# Designing an antibody Fv against a Bradyrhizobium DUF6894 family protein

The target, a DUF6894 family protein from Bradyrhizobium: MTRYYFDLIGEVPARDFLGHECSSEMEAREHASFIAHRIGNEHPHFVKPGNQIAVREEGGDAFYQAPIALTSRSGHH

The starting Fv, numbered sequentially along each chain: VH: EVKLVESGGGLVQPGGSLSLSCAASGFTFSNFLMTWVRQPPGKALEWLALINNELMGETTEYSASVKGRFTISRDNSQSILYLQMNALRAEDSATYYCTRDDGDSFVDDYWGQGTTLTVSS VL: DIQMTQSPASLSVSVGETVTITCRATKNIKNDLAWYQQKQGRSPQLLVYAASNLADGVPSRFSGSGSGTQFSLRINSLQSEDFGNYYCQHPRHAPLTFGGGTKLEIK

Modelled complex:
């Protein structure tokens, strides 16, 4: 288990101080997408190219960015 | 102009409670992480608590010295930061500062002028 | 938790001298370090962010350096208005720990 941090970057930058324990980078990327969709659904006007969740380990550089986005609608296909 | 003004300090007996306020103006308060920092007379700065911005869910963290006794909160509609302090002790006597934290540069780029709490028996 | 050890605790120096204050972290914090100046009876003010970047309005006689676990604040050609307390801080992860401070006194 490794603790990953999920910072908001773009127009309203904010640091993640809690972090989240993940068993893999894949799990960390999935968690980043969850956060990005939660923000996009709650604050639709932040769904813009420059607004992203950046994933890092403690003391590390960001290695993945998930764009702020709306959750894909299901059942329309 | 960014402004932070603390108020609510005073004299309290040990075991007492007090609520501090920090009035913010000159910026979009809900976009910023805010903190409380204290300084006992003649001593070092001590970080106490933080509360994240609205987009980050207003999550909080506390130093071990105050966890369970102090509660940070914010009213984004009024642009006010609060610190509820319970079970006060003599060692809580200090000047209390609110700070605005910049998420890009990882700094407390604006500080209030402070409000003083004295806990005396 | 990350602890910040600051040295010296105090210095007494003359105007025009160069001083160096150091800060050590118990873990690698890359360049995530801030320096603050607090003049007597005043609130702290930001001097340096990200170890080496001067905040707006800070005189060029101030410079920050270091990375990893060891950091320095240097003041060249000390002025009378530079006397006061200096604090380092690890501002990126809770706890947002400050160093113990350095009191700079002008002779």

Every structure and binding effect here comes from computation, not from measurement.

## Design 1

Problem: Heavy-chain N31 in CDR-H1 rests on target V12, while heavy-chain G57 in CDR-H2 has no lasting contact. Verdict on N31Y with G57E?

Solution: Predicted to be beneficial, so this design becomes the incumbent. Y31 covers target V12 and F46, and E57 forms a salt bridge with target R38. The aromatic packing, the charge pairing or both may explain the gain.

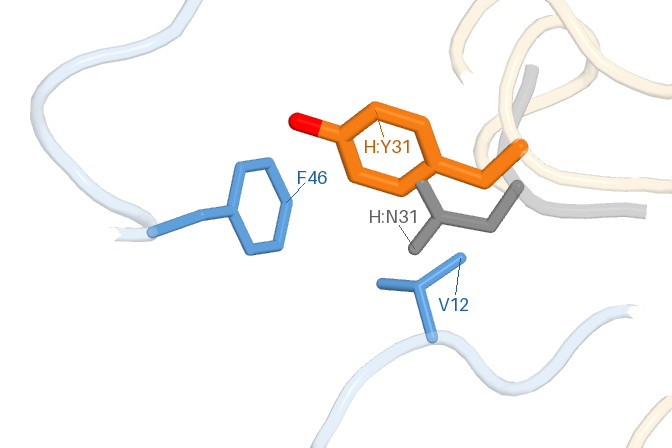
Heavy-chain N31Y beside target V12 and F46, with the old side chain gray, the new one orange and target residues blue. The close-ups each come from a single predicted structure, whose polar contacts are dashed; the text goes by what most predictions agree on, which may be fewer bonds.

## Design 2

Problem: Heavy-chain D104 in CDR-H3 grazes target P13. Does D104N strengthen binding?

Solution: Yes, predicted binding strengthens, and the mutation is kept. N104 only brushes target G10 and P13, so contacts explain little. A neutral amide may be cheaper than a carboxylate to shield from water.

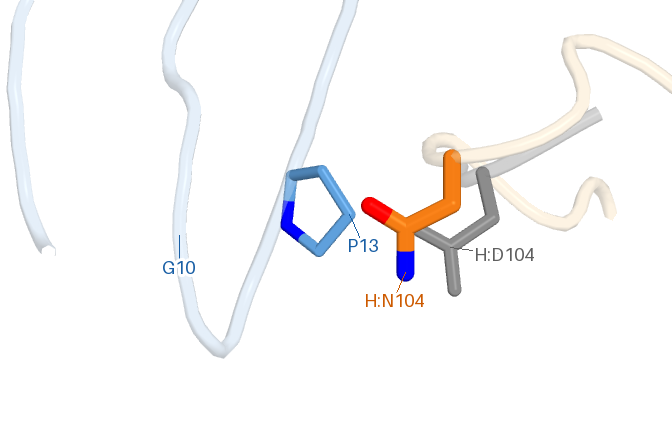
Heavy-chain D104N near target G10 and P13.

## Design 3

Problem: Heavy-chain M56 in CDR-H2 lies against target A14 and D16, and the backbone of light-chain P91 in CDR-L3 hydrogen-bonds to target R15. True or false: M56F with P91Y changes binding very little.

Solution: False; modelled binding deteriorates, and the incumbent stays. F56 additionally reaches target D7, L8, R15 and I53, while Y91 keeps the hydrogen bond and meets target F17. Either ring could be crowding the interface.

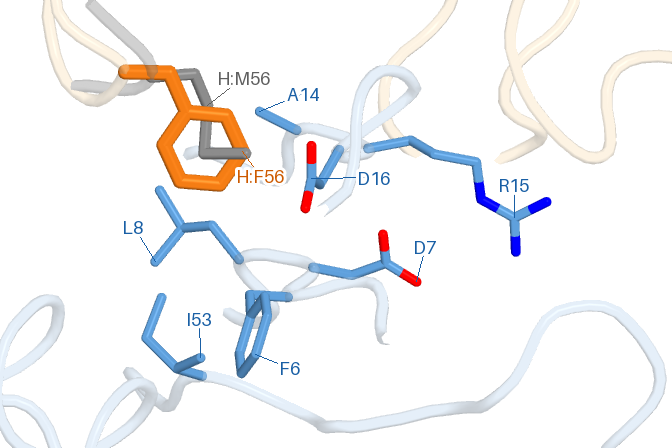
Heavy-chain M56F among target L8, A14, D16 and I53.

## Design 4

Problem: Light-chain L96 in CDR-L3 sits against target F17. Verdict on L96F?

Solution: Detrimental in the prediction. F96 touches the same residue and gains no new partner. Leucine probably fits beside the target's ring better than a second rigid ring does.

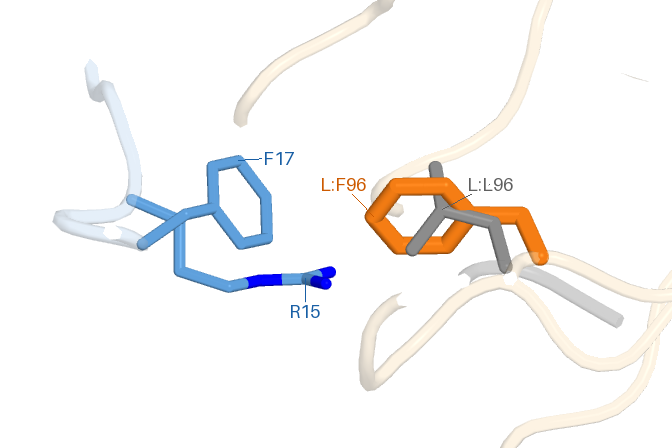
Light-chain L96F near target R15 and F17.

## Design 5

Problem: Return to heavy-chain M56, which contacts target A14 and D16. Does M56F alone strengthen binding?

Solution: No, computed binding gets far weaker. F56 adds target F6, D7, L8, R15 and I53 to its neighbors, yet more contact need not mean a better fit. This spot seems to suit a slender, flexible chain, and light-chain P91Y may have softened the damage in design 3.

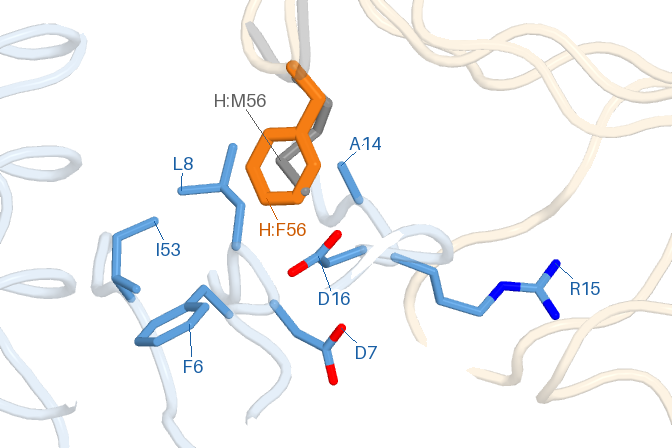
Heavy-chain M56F among target F6, L8, A14, D16 and I53.

## Design 6

Problem: Heavy-chain Y31 covers target V12 and F46 and hydrogen-bonds to target H45. Heavy-chain D101 in CDR-H3 has no stable partner in the incumbent. True or false: Y31F with D101E makes little difference.

Solution: False; predicted binding worsens. F31 keeps the packing but lacks the hydroxyl for the hydrogen bond, and E101 merely skims target F17. Light-chain P91 also loses its bond to target R15, and either loss could matter.

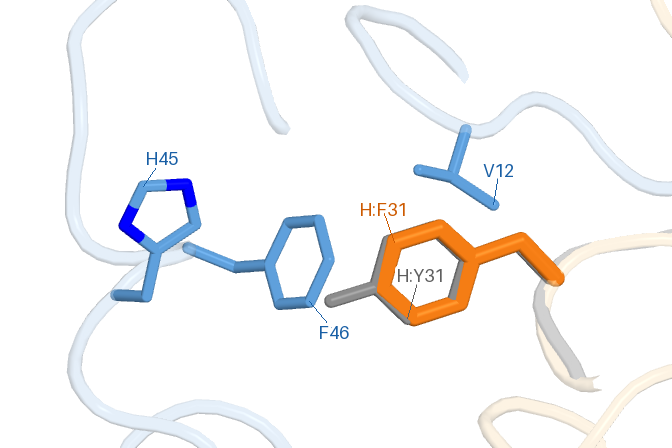
Heavy-chain Y31F beside target V12, H45 and F46.

## Design 7

Problem: Light-chain K30 in CDR-L1 forms a salt bridge with target D61, while light-chain R92 in CDR-L3 sits near another positive charge, target R56. Verdict on K30T with R92E?

Solution: Strongly detrimental, as modelled. E92 pairs with target R56 and hydrogen-bonds to the backbone of target G59, while T30 trades its salt bridge for contact with that glycine. The lost bridge may outweigh the new one, or glutamate may suit this acidic neighborhood poorly.

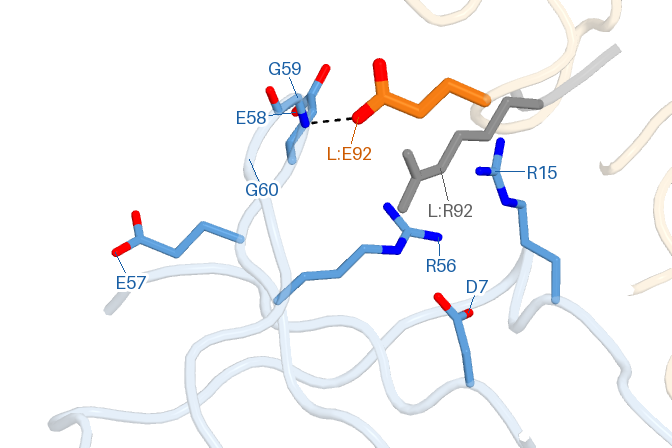
Light-chain R92E near target D7, R56, E58 and G59.

## Design 8

Problem: Heavy-chain N104 brushes target G10 and P13, and light-chain R92 remains near target R56. Does N104D with R92E strengthen binding?

Solution: No, binding is predicted to be far weaker, although E92 again pairs with target R56 and light-chain K30 is retained. D104, grazing only target P13, undoes an earlier gain. Two large losses cast suspicion on R92E, but neither isolates it.

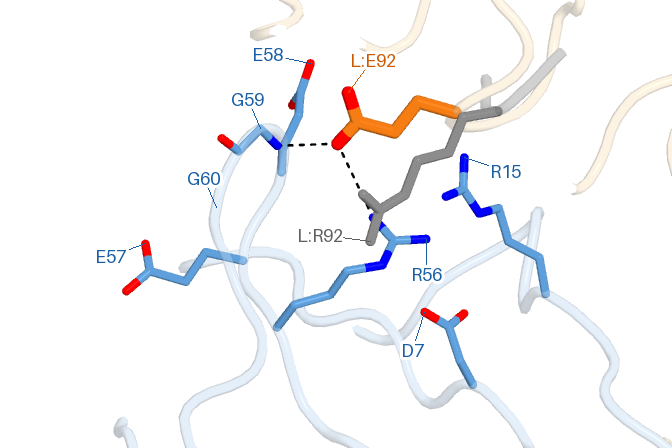
Light-chain R92E near target R56, G59 and G60.

## Design 9

Problem: Heavy-chain L33 in CDR-H1 touches target F17, and heavy-chain E57 lies along target R38 in a salt bridge. True or false: L33V with E57D barely alters binding.

Solution: False; computed binding declines. V33 still reaches target F17. D57 keeps the bridge but loses the packing and approaches the negative charge of target E42. Shortening either side chain may loosen the fit.

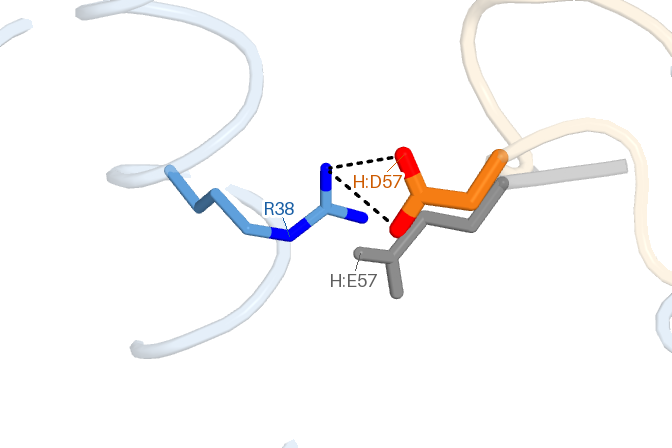
Heavy-chain E57D beside target R38.

## Design 10

Problem: Heavy-chain Y31 engages target V12, H45 and F46, and heavy-chain E54 in CDR-H2 leans on target H43. Verdict on Y31N with E54K?

Solution: Predicted to be detrimental. N31 retains only target V12, and K54 hardly reaches target H43. Thinner coverage of this patch is the likely cause, though each mutation's share is unknown.

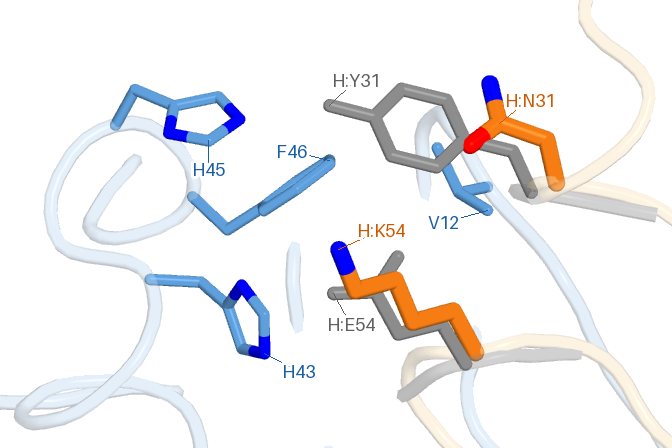
Heavy-chain Y31N and E54K near target V12, H43, H45 and F46.

## Design 11

Problem: Heavy-chain N52 in CDR-H2 hydrogen-bonds to the backbone of target R15. Does N52Q strengthen binding?

Solution: No, modelled binding gets weaker. Q52 makes the same bond, so the contacts do not explain the loss. Perhaps the longer chain costs more to hold in place.

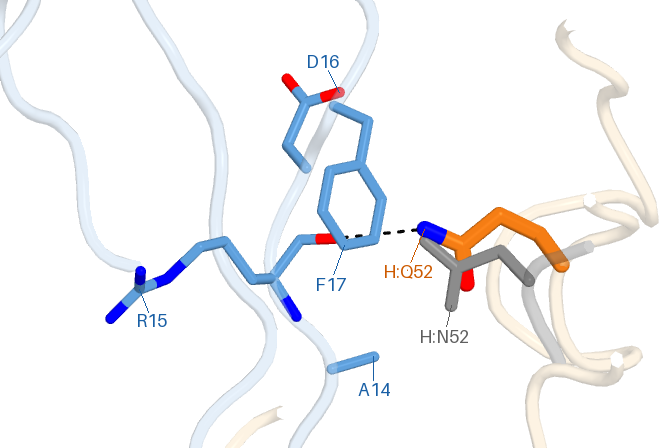
Heavy-chain N52Q beside target A14, R15, D16 and F17.

## Design 12

Problem: Consider again the bond from heavy-chain N52 to the backbone of target R15. True or false: N52L changes binding very little.

Solution: False; predicted binding deteriorates sharply. The complex cannot be placed reliably, so its contacts are unknown. Leucine's side chain cannot hydrogen-bond, which plausibly leaves the target backbone without a partner.

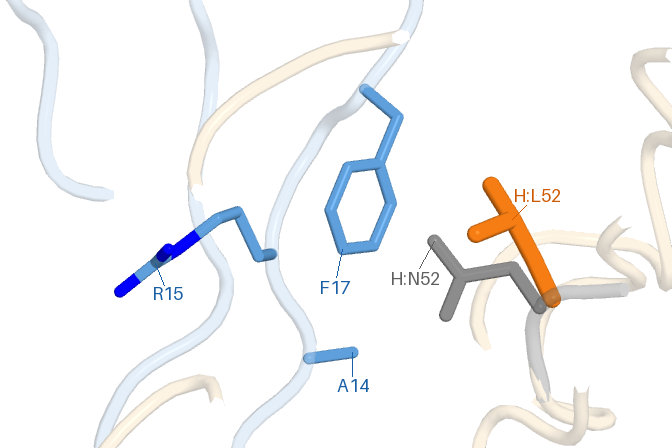
Heavy-chain N52L with target A14, R15 and F17.

## Design 13

Problem: Heavy-chain N53 in CDR-H2 skims target V12, P13 and A14, while light-chain L96 meets target F17. Verdict on N53D with L96R?

Solution: Highly detrimental, by prediction. D53 just grazes target A14, and R96 still lies on target F17. Both put charge beside nonpolar groups without gaining a salt bridge, probably at a cost in lost hydration.

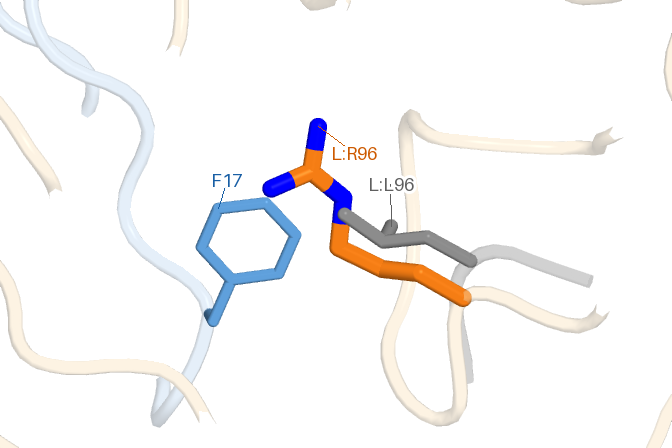
Light-chain L96R beside target F17.

## Design 14

Problem: Heavy-chain N52 bonds to the backbone of target R15, and heavy-chain D101 lacks a lasting contact. Does N52Q with D101N strengthen binding?

Solution: Yes, computed binding strengthens, and both mutations join the incumbent. Q52 keeps the bond, N101 settles against target F17, and heavy-chain M56 shifts from target A14 and D16 to target L8. Since N52Q alone is unfavorable, D101N appears to drive the gain, at least in this pairing, perhaps by removing a charge beside the aromatic ring.

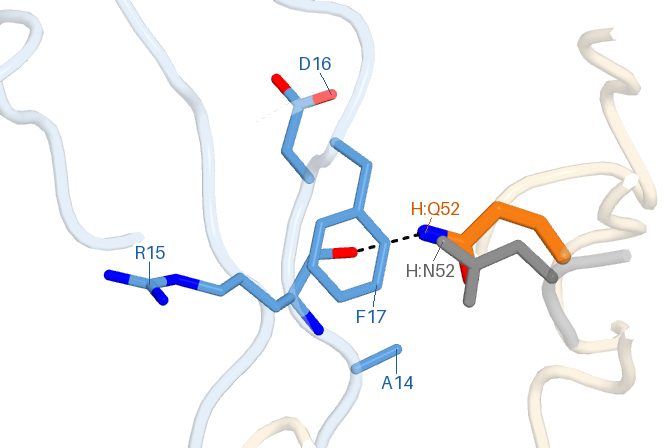
Heavy-chain N52Q near target A14, R15, D16 and F17.

## Design 15

Problem: In the new incumbent, light-chain R92 rests on target G59. True or false: R92K leaves binding much as it is.

Solution: False; modelled binding weakens. K92 moves against target R15, making a backbone hydrogen bond but bringing two positive charges together. Light-chain D32 loses its salt bridge to that arginine, which may explain the cost.

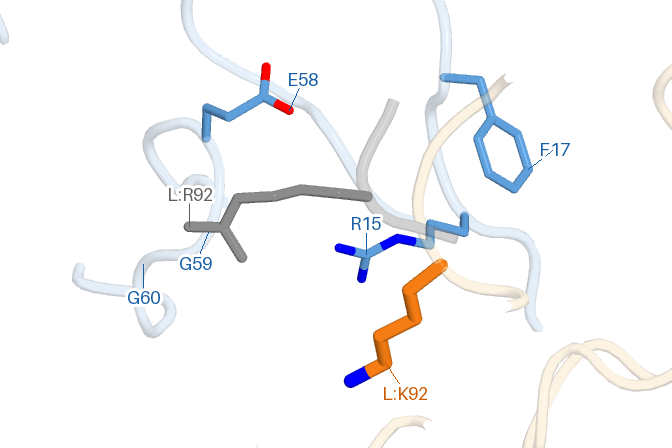
Light-chain R92K near target R15, E58 and G59.

## Design 16

Problem: Heavy-chain L33 contacts target F17, while heavy-chain G103 in CDR-H3 lightly touches target P13 and A14. Verdict on L33G with G103R?

Solution: Expected to be detrimental. R103 lies against target P13, but G33 has no side chain to offer target F17. Heavy-chain L55 also lets go of target R38 and I39. These losses probably outweigh the added contact.

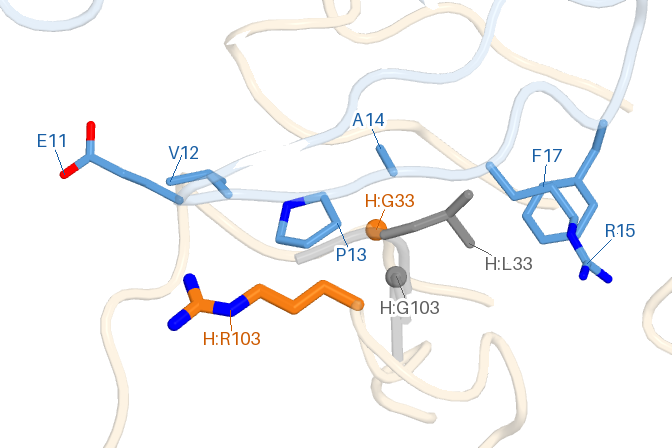
Heavy-chain G103R and L33G near target P13, A14 and F17.

## Design 17

Problem: Heavy-chain L50 in CDR-H2 touches target F17, and heavy-chain F106 in CDR-H3 lies against target R15. Does L50I with F106M strengthen binding?

Solution: No, predicted binding stays about the same, and the incumbent stands. Both positions keep their partners. M106 also reaches target F17, while heavy-chain N101 and light-chain L96 lose it, so the exchanges seem to balance.

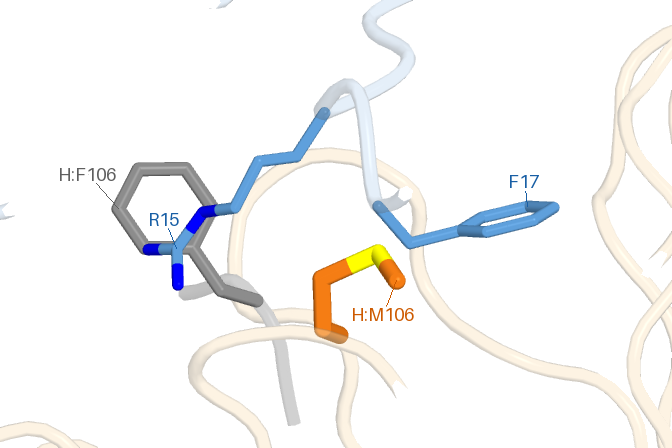
Heavy-chain F106M beside target R15 and F17.

## Design 18

Problem: Heavy-chain E57 pairs with target R38 near target E42, and light-chain R92 touches target G59. True or false: E57G with R92N has little effect.

Solution: False; computed binding falls steeply. G57 gives up the salt bridge, and N92 turns to target R15 with a backbone hydrogen bond. Light-chain P91 and A94 lose their backbone bonds to target R15 and F17, respectively, so damage on both chains probably contributes.

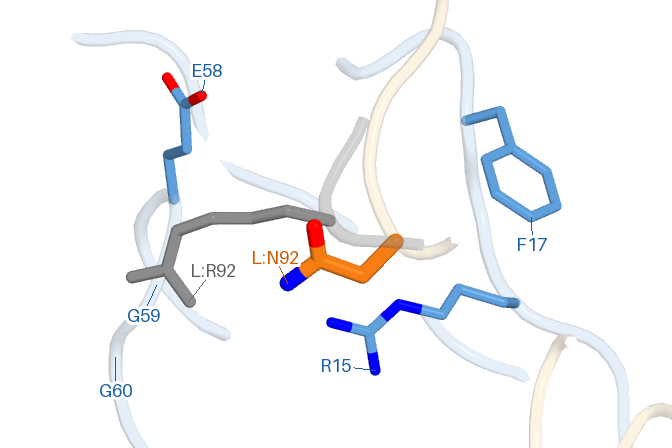
Light-chain R92N near target R15, F17 and G59.

## What this target wants

The best is design 14, predicted to bind far better than the start, with heavy-chain N31Y, N52Q, G57E, D101N and D104N: VH: EVKLVESGGGLVQPGGSLSLSCAASGFTFSYFLMTWVRQPPGKALEWLALIQNELMEETTEYSASVKGRFTISRDNSQSILYLQMNALRAEDSATYYCTRNDGNSFVDDYWGQGTTLTVSS VL: DIQMTQSPASLSVSVGETVTITCRATKNIKNDLAWYQQKQGRSPQLLVYAASNLADGVPSRFSGSGSGTQFSLRINSLQSEDFGNYYCQHPRHAPLTFGGGTKLEIK

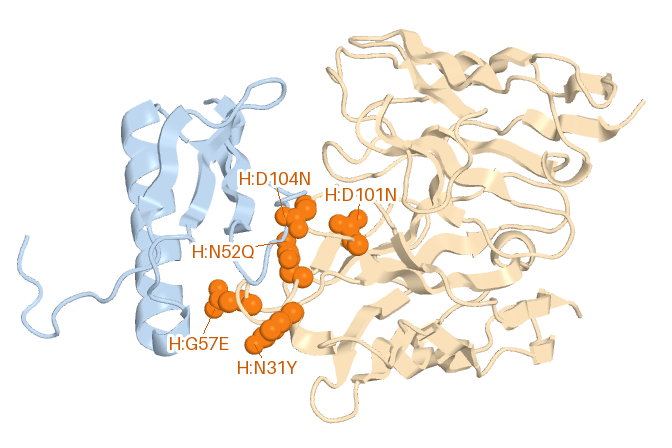
The final complex, with the target pale blue, the binder pale orange and side chains that differ from the start as orange spheres.

The predictions favor a binder that surrounds the target loop bearing R15 and F17. Target F17 takes uncharged neighbors of moderate size: heavy-chain L33, L50 and N101, and light-chain L96. Target R15 is held by light-chain D32, the light-chain P91 backbone, heavy-chain F106 and an amide at heavy-chain 52, where glutamine is favored only alongside N101. Neutral asparagine is also preferred to aspartate at heavy-chain 104.

Toward the target's helices, the favored designs have tyrosine at heavy-chain 31 against target V12 and F46, leucine at heavy-chain 55 in the same nonpolar patch, and glutamate at heavy-chain 57 for target R38. They also keep flexible heavy-chain M56, and light-chain K30 and R92 beside the target's acidic loop.

The predictions argue against phenylalanine at heavy-chain 56 or light-chain 96, leucine at heavy-chain 52 and, less certainly, charge beside target F17. They reward fit and preserved polar bonds more consistently than extra contacts.